# Reading a minibinder's interface with an interleukin-36 receptor antagonist-like protein

A tryptophan sits on a strand of our target, in a site rich in aromatic rings and prolines. What should a binder offer such a surface? The target is interleukin-36 receptor antagonist protein-like isoform X1 from Passeriformes, and its partner is a 65-residue minibinder. Every structure and binding effect here comes from prediction rather than measurement.

Target sequence: MVPPEAEGFALCPAPALQTKVFQYRLWDVNQRSLYLRDGHLVAGHLQGANAALEEKVFWVPNRAFEPARLPVILGIQHGSRCLSAQSGPGGQPRLSLQDVDIRELPRAGDSAAAFTFFRSYRDGLWRFESAAHPGWFLCTSPRGHQPLALCRHRDVTSNLLDFYFQLC

Starting binder: GINFKFSENELDLIEHFAPFLKAMFTEEELIKIMKDPKQKEKVFDMMKTVGFSDELIEKLRKIAQ

Predicted structure:
């Protein structure tokens, strides 16, 4: 049985792509920027000379996922290290950084789900939902200098799910 | 000609959405999508899902004619 065409776009087979990598700033609603500490992205206020520590966020689309969900892969350091939502203890997802080239991940198709996030927009702010772990979003703590993490939508009492995400 | 005015949030959406479309689809795919009324409507449905208002979508429909 061929599924109905009405739900998606008619796309060509996955071609060999020259992938443009976009460079953006990502910061939370408390104006916390991301910087690298001990192998983790941490959200905090970067004052003075420490502003140079800010990691720009690089992204590419992932054609293996429904275009209407705005699927992207997110990385730092020109896309040489990418954010991944991995299974953790008790099935709780954990965010990690992995040394993989952002340009190679769209070719992996469904196996890149751990690296894929769906962008959603509301009133100038963006949320990033894990494709591999539906209902889990990138989040920051309201406390300073805490790691970027994955949180459920309902955990709103202590976590910030909204980000500014702007071309730079 | 008629000039359309866009709010700050509308411009923000357009500035994120257009580069994403250009990265998601090849130029040839975009041409085929925009020529097919059924596929073209899916783009506008996508915009609604992303957060484009009905008013903004209607402005963009007129520009895309």
């Amino acid at each position: 049985m061929v599924p109905p065409e009405a739900e998606g776009f008619a796309l060509c087979p996955a071609p060999a792509l020259q992938t443009k990598v976009f460079q953006y700033r990502l910061w939370d609603v408390n104006q916390r920027s991301l910087y690298l500490r001990d192998g983790h992205l941490v959200a905090g206020h970067l004052q003075g000379a420490n502003a140079a520590l800010e990691e720009k966020v690089f992204w590419v689309p992932n054609r293996a996922f429904e275009p209407a969900r705005l699927p992207v892969i997110l990385g730092i350091q020109h896309g040489s290290r990418c954010l991944s939502a991995q299974s953790g203890p008790g099935g709780q997802p954990r965010l990690s950084l992995q040394d993989v080239d952002i340009r190679e991940l769209p070719r992996a198709g469904d196996s890149a789900a751990a690296f894929t996030f769906f962008r959603s927009y509301r009133d100038g702010l963006w949320r990033f939902e894990s494709a591999a772990h539906p209902g889990w979003f990138l989040c920051t703590s309201p406390r300073g200098h805490q790691p970027l993490a994955l949180c459920r939508h309902r955990d709103v009492t202590s976590n910030l799910l909204d980000f500014y995400f702007q071309l730079c | 000609g008629i000039n359309f005015k866009f709010s700050e949030n509308e411009l923000d959406l357009i500035e994120h959405f257009a580069p994403f479309l250009k990265a998601m689809f090849t130029e040839e795919e975009l041409i085929k999508i925009m020529k097919d009324p059924k596929q073209k409507e899916k783009v506008f449905d996508m915009m609604k899902t992303v957060g484009f208002s009905d008013e903004l979508i209607e402005k963009l429909r007129k520009i895309a004619q």

That tryptophan is the target's Trp59. The binder's first helix lies across it, reaching from target Tyr121 to Arg63, while its second and third helices meet the target loop around Phe9. Each candidate makes swaps in the incumbent, the best binder so far.

## Glutamate 15 to aspartate, phenylalanine 25 to valine, glutamate 29 to methionine

Problem: How is binding affected by these three swaps together?

Solution: Very negatively, the prediction says, so the starting design stays. Binder Phe25 originally nestles against target Phe9, Leu11 and Pro67, and binder Glu29 engages target Cys12 and Arg63. Binder Glu15 has no steady partner. The candidate cannot be placed reliably, and we cannot divide the blame.

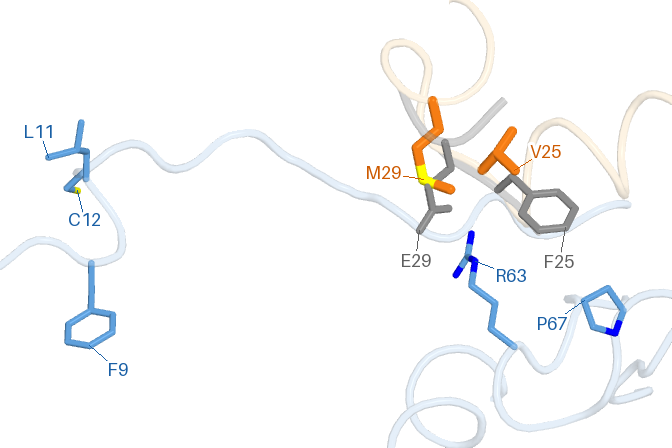
Phenylalanine 25 to valine and glutamate 29 to methionine near target Phe9 and Arg63, with old side chains gray, new ones orange and target residues blue. Throughout, dashed lines are the polar contacts of just the one model drawn; the discussion ignores those that don't recur across predictions.

## Alanine 23 to leucine

Problem: A colleague thinks alanine 23 to leucine weakens binding. Do you agree?

Solution: Yes, predicted binding is far poorer. The binder's alanine tucks against target Phe22 and Pro61, whereas leucine yields no trustworthy arrangement. There is probably too little room, so we keep alanine.

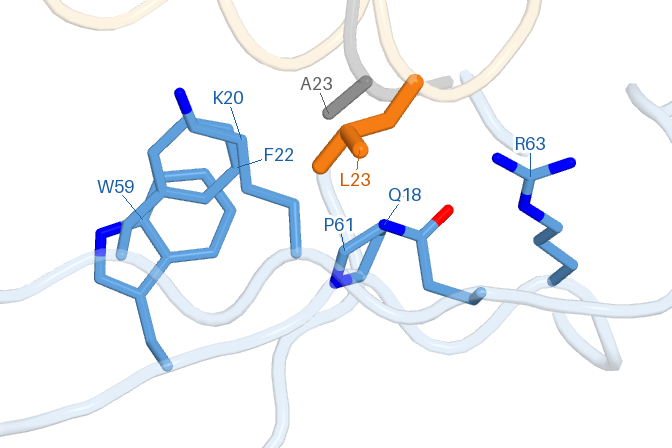
Alanine 23 to leucine beside target Phe22, Trp59 and Pro61.

## Glutamine 39 to leucine

Problem: Would you expect glutamine 39 to leucine to loosen the binder's hold?

Solution: No, the modelled hold is about the same. This third-helix glutamine hydrogen-bonds to the backbone of target Ala10, while leucine makes no lasting contact. That bond seems dispensable, though the incumbent stays.

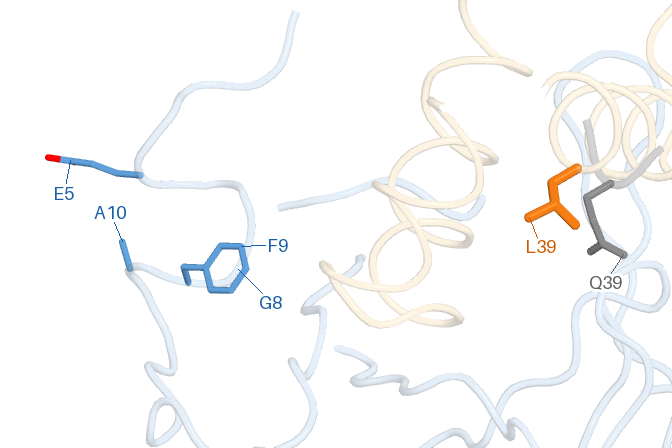
Glutamine 39 to leucine near target Phe9 and Ala10.

## Aspartate 12 to glutamate

Problem: Does aspartate 12 to glutamate improve, impair or maintain binding?

Solution: It is predicted to maintain it. The first-helix aspartate hydrogen-bonds to target Tyr121; the longer glutamate only grazes target Tyr121, Gly124 and Gln166. Apparently little depends on that bond. Aspartate remains.

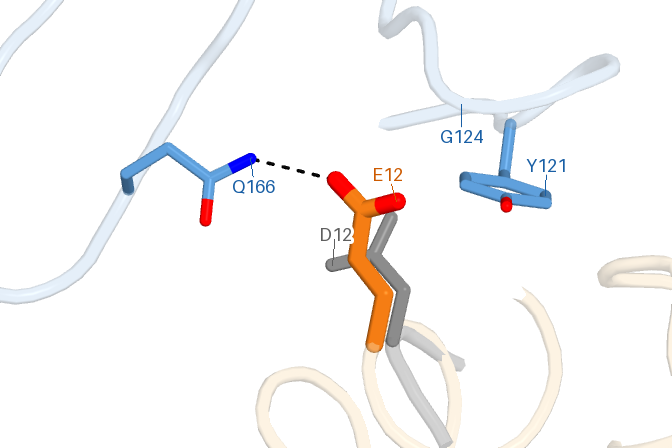
Aspartate 12 to glutamate near target Tyr121, Gly124 and Gln166.

## Leucine 13 to glutamate

Problem: Does leucine 13 to glutamate make a weaker or stronger partner?

Solution: Much weaker, by prediction, so leucine stays. It rests against the ring of target Tyr121, and with glutamate no dependable complex emerges. Burying a charge against an aromatic surface is a plausible cost.

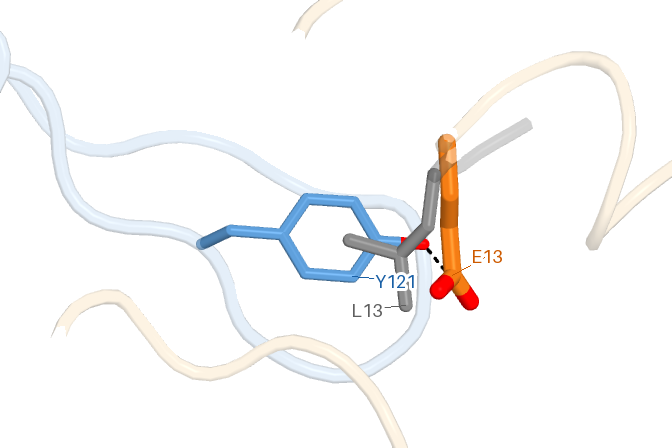
Leucine 13 to glutamate beside target Tyr121.

## Glutamate 29 to methionine

Problem: What is the likely effect of glutamate 29 to methionine alone?

Solution: A predicted loss in binding. From the second helix, glutamate forms a salt bridge with target Arg63 and a hydrogen bond to the backbone of target Cys12. With methionine, the binder's placement becomes uncertain. Those polar links probably help position it, and we retain them.

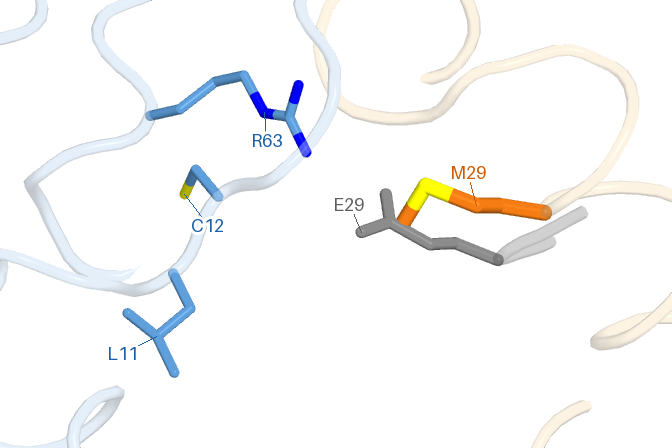
Glutamate 29 to methionine near target Leu11, Cys12 and Arg63.

## Proline 19 to isoleucine

Problem: How does binding respond to proline 19 to isoleucine?

Solution: Very positively in the prediction, making this the new incumbent. Proline touches target Phe22; isoleucine reaches target Trp59 too. It probably covers these rings better, and it restores a backbone amide hydrogen to the first helix. Elsewhere, binder Leu13 gains target Trp126, while some contacts lapse, including binder Asp12's bond to target Tyr121.

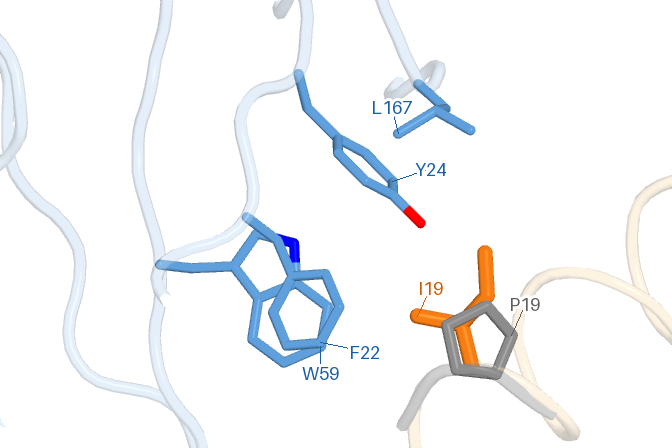
Proline 19 to isoleucine among target Phe22, Tyr24, Trp59 and Leu167.

## Leucine 13 to glutamine

Problem: Is it true, as a colleague suspects, that leucine 13 to glutamine binds more poorly?

Solution: Yes, computed binding falls, and we keep leucine. Glutamine still meets target Tyr121 but misses target Trp126, and binder Asn9 loses its backbone bond to that tyrosine. Alongside the glutamate result, this suggests the position needs a nonpolar side chain.

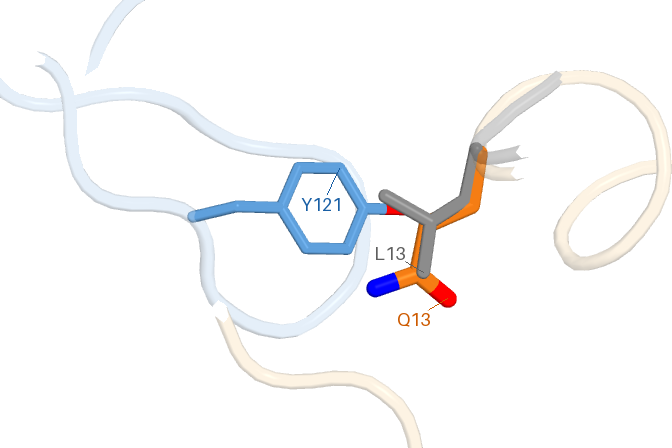
Leucine 13 to glutamine beside target Tyr121, with the old binder laid onto the new pose.

## Asparagine 9 to serine

Problem: Should asparagine 9 to serine loosen the grip?

Solution: No, the predicted grip hardly changes, and asparagine stays. Its backbone hydrogen-bonds to target Tyr121, which serine merely brushes. Contacts regained elsewhere, including binder Glu29's salt bridge to target Arg63, may compensate.

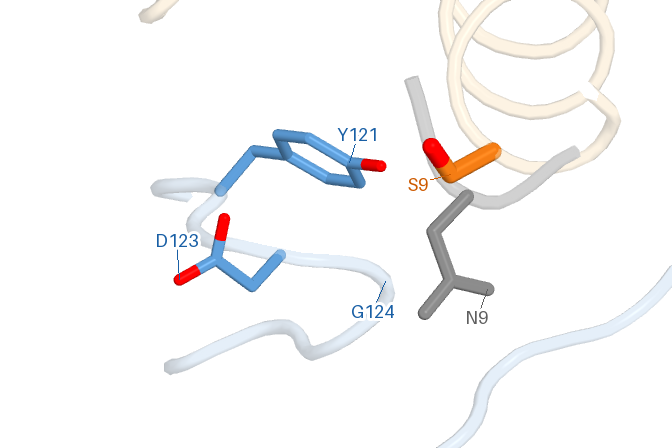
Asparagine 9 to serine near target Tyr121, Asp123 and Gly124.

## Histidine 16 to glutamine

Problem: What is your estimate for histidine 16 to glutamine: improved, impaired or maintained binding?

Solution: Improved, as modelled, and this candidate becomes the incumbent. Glutamine preserves histidine's packing against target Tyr24 and Trp126 and its hydrogen bond to the backbone of target Phe165. It adds a hydrogen bond to target Arg119. A flexible amide, able to donate and accept at once, plausibly suits these partners.

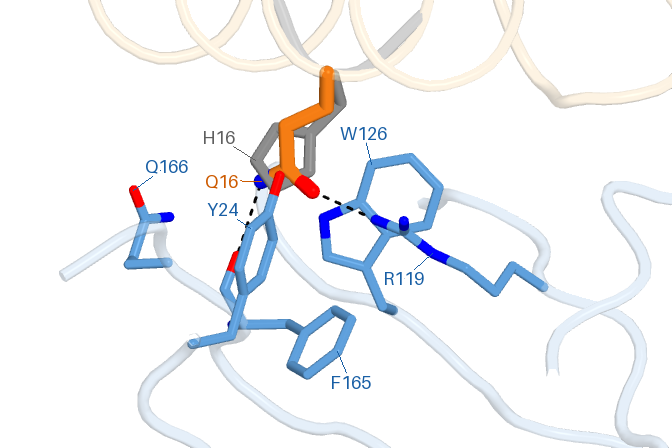
Histidine 16 to glutamine among target Tyr24, Arg119, Trp126 and Phe165.

## Phenylalanine 20 to tyrosine, methionine 24 to tyrosine, valine 50 to isoleucine

Problem: Do these swaps make a weaker or stronger partner?

Solution: Neither, according to the prediction, so none is adopted. Binder Tyr20 keeps phenylalanine's packing and adds a hydrogen bond to the target backbone at Pro71. Binder Tyr24 bonds to that backbone at Arg63 and Phe65. Binder Ile50 keeps target Leu70 but loses target Trp126 and Tyr121. Gains and losses may cancel.

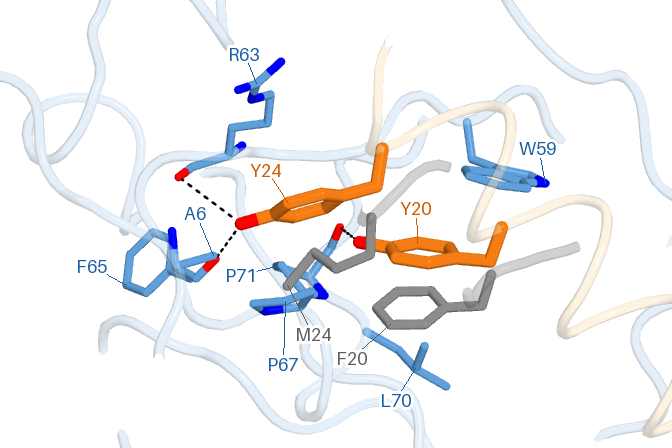
Phenylalanine 20 to tyrosine and methionine 24 to tyrosine near target Trp59, Arg63, Phe65 and Pro71.

## Valine 50 to proline

Problem: What is valine 50 to proline likely to do?

Solution: Reduce predicted binding, so valine stays. Proline retains the contact with target Leu70 and the backbone bond with target Tyr121, but loses target Trp126. Its constrained ring may also sit poorly in the third helix.

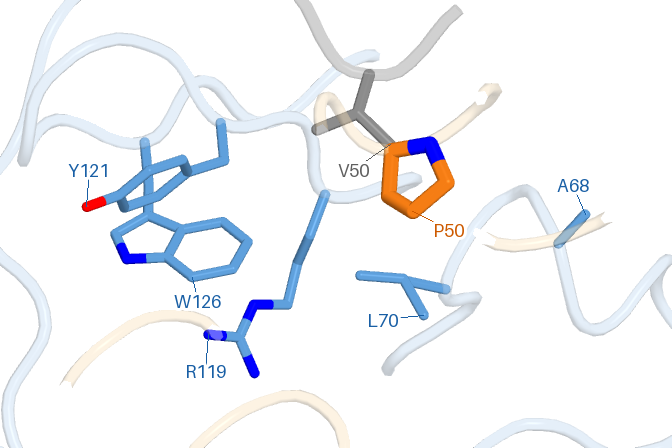
Valine 50 to proline near target Leu70, Tyr121 and Trp126.

## Isoleucine 2 to lysine, methionine 24 to tyrosine, lysine 62 to glutamate

Problem: How is binding affected by this combination?

Solution: Positively, as computed, and all three swaps enter the incumbent. Like methionine, binder Tyr24 meets target Arg63 and Pro67, but it trades target Pro71 for Pro61 and hydrogen-bonds to the backbone of target Phe65. Binder positions 2 and 62 make no steady contact before or after. Tyrosine is the tempting explanation, but no candidate isolates it.

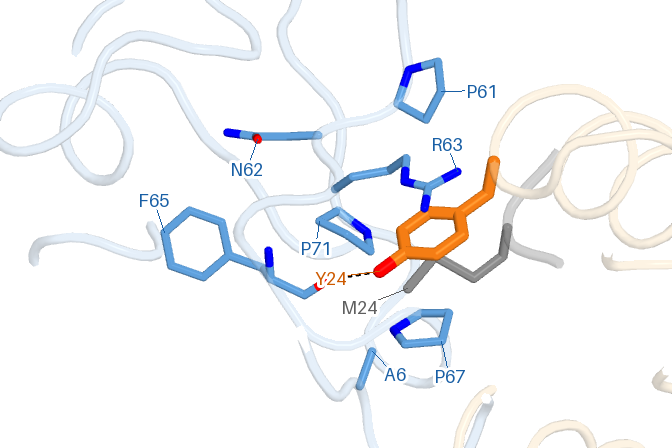
Methionine 24 to tyrosine among target Pro61, Arg63, Phe65 and Pro67.

## Phenylalanine 25 to asparagine

Problem: A colleague expects poorer binding from phenylalanine 25 to asparagine. What is your opinion?

Solution: The prediction agrees, and phenylalanine remains. From a binder loop, its ring contacts target Phe9, Leu11 and Pro67. Small, polar asparagine holds none of them, presumably leaving this greasy patch uncovered. Binder Phe20 also loses part of its packing, and new contacts elsewhere apparently fail to compensate.

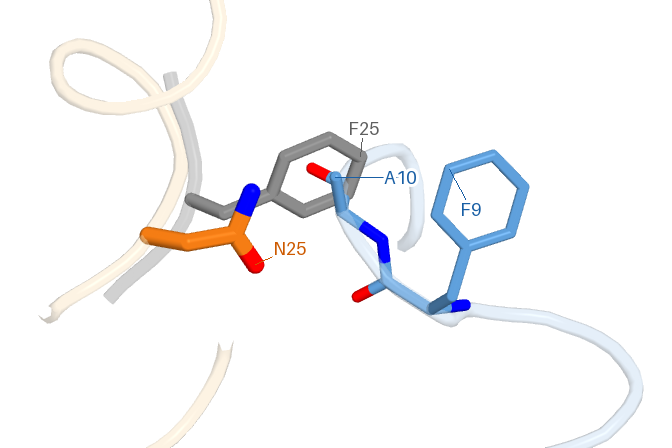
Phenylalanine 25 to asparagine near target Phe9 and Ala10, with the old binder laid onto the new pose.

## Glutamine 16 to aspartate, isoleucine 19 to glutamate, phenylalanine 20 to isoleucine

Problem: Would you expect these swaps to loosen the hold?

Solution: Yes, the modelled hold loosens greatly, and the incumbent stands. The binder sits differently: its Asp16 forms a salt bridge with target Lys20, and its Glu19 lies against target Lys20 and Phe22. Binder Ile20 touches only target Phe22 and Trp59, abandoning phenylalanine's broad pocket. Two acids probably suit this largely nonpolar face badly, though individual effects remain unresolved.

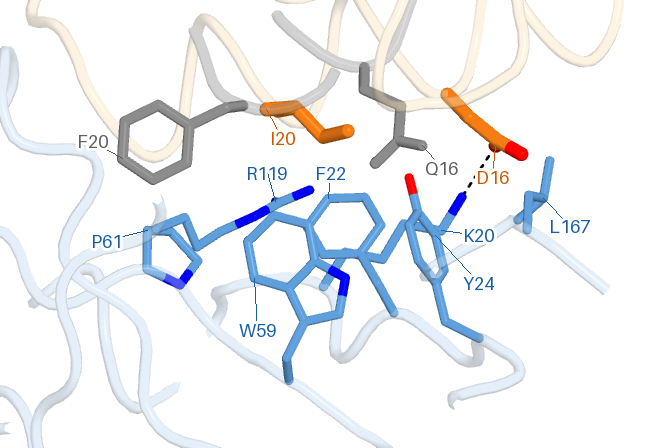
Glutamine 16 to aspartate and phenylalanine 20 to isoleucine near target Lys20, Phe22 and Trp59.

## Glutamate 15 to arginine

Problem: Will glutamate 15 to arginine improve, impair or maintain binding?

Solution: Predicted binding is maintained, and glutamate stays. Although this position lies on the first helix, neither side chain steadily touches the target, which probably explains why reversing the charge matters so little.

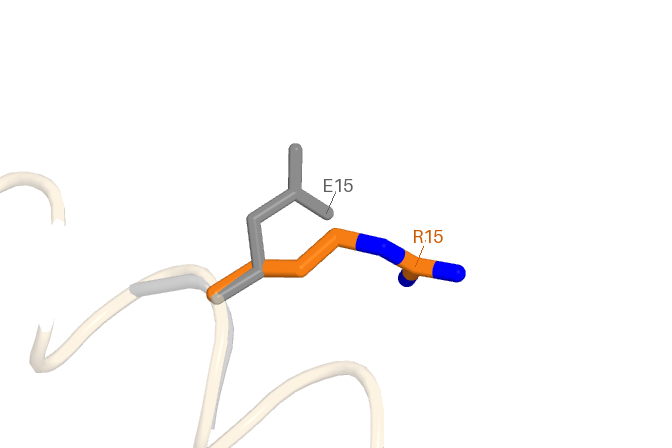
Glutamate 15 to arginine, with no target residue close enough to draw.

## Phenylalanine 20 to tryptophan, threonine 26 to tryptophan, valine 50 to tyrosine

Problem: Is this candidate a weaker or stronger partner?

Solution: Weaker, in the prediction, so we set it aside. Binder Trp20 keeps the pocket contacts and bonds to the backbone of target Pro67. Binder Trp26 leans on target Ala14, Pro15 and Arg63, a patch threonine scarcely reaches, and binder Tyr50 adds target Trp126. However, binder Asn9, Asp12 and Leu13 all lose contacts. The combined bulk may displace that end of the first helix.

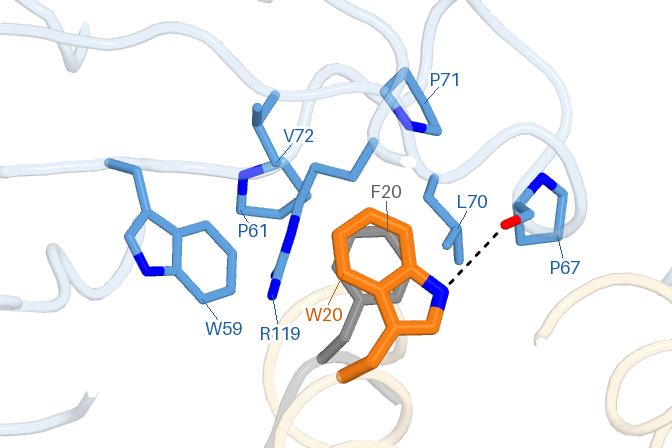
Phenylalanine 20 to tryptophan among target Trp59, Pro61, Pro67 and Leu70.

## Tyrosine 24 to proline

Problem: What is the likely effect of changing the binder's tyrosine 24 to proline?

Solution: A large predicted loss, so tyrosine stays. It lies against target Pro61, Arg63 and Pro67 and hydrogen-bonds to target Arg63 and Phe65. With proline, no convincing complex forms, perhaps because the swap both removes the aromatic ring and disturbs the first helix.

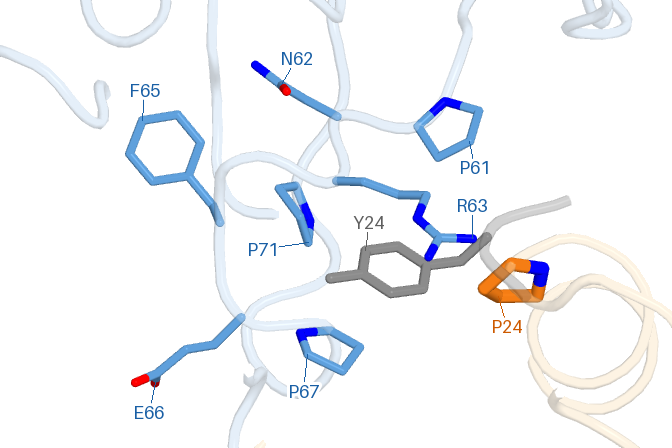
Tyrosine 24 to proline near target Pro61, Arg63, Phe65 and Pro67, with the variant laid onto the earlier design's pose.

## What this target wants

The best design carries proline 19 to isoleucine, histidine 16 to glutamine, and the jointly introduced isoleucine 2 to lysine, methionine 24 to tyrosine and lysine 62 to glutamate. Its interface is confidently modelled, and its predicted binding is far better than the starting binder's.

Final binder: GKNFKFSENELDLIEQFAIFLKAYFTEEELIKIMKDPKQKEKVFDMMKTVGFSDELIEKLREIAQ

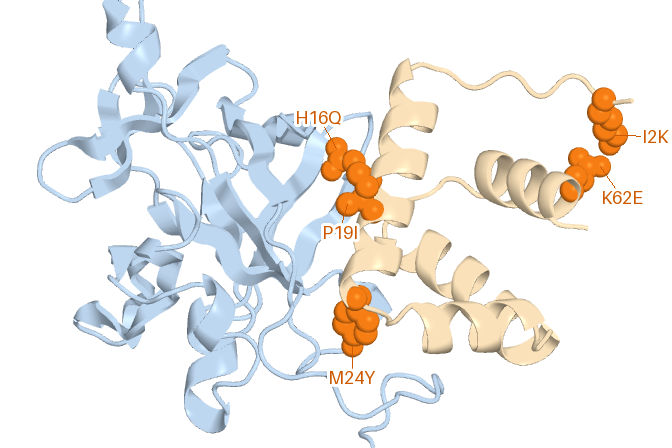
The whole final complex, with the target pale blue, the binder pale orange and side chains that differ from the start as orange spheres.

The predictions favor a largely nonpolar face on the binder's first helix: leucine at 13 against target Tyr121 and Trp126, isoleucine at 19 against target Phe22 and Trp59, and a small alanine at 23. Phenylalanine at 20 fills the target pocket formed by Trp59, Pro61, Pro67, Leu70, Pro71 and Val72. Beyond that helix, they favor phenylalanine at 25 against target Phe9 and Leu11, and valine at 50 beside target Leu70.

Polar groups are favored where they have specific partners: binder Gln16 for target Arg119 and the Phe165 backbone, and binder Glu29 for target Arg63 and the Cys12 backbone. Binder Tyr24 fits the target loop around Phe65, although its separate contribution is unknown.

The predictions discourage polar replacements at binder positions 13 and 25, extra bulk at 23, proline at 19, 24 or 50, and losing the acid at 29. They also disfavor the combinations that put acids at 16 and 19 or larger aromatics at 20, 26 and 50, even though both create new contacts.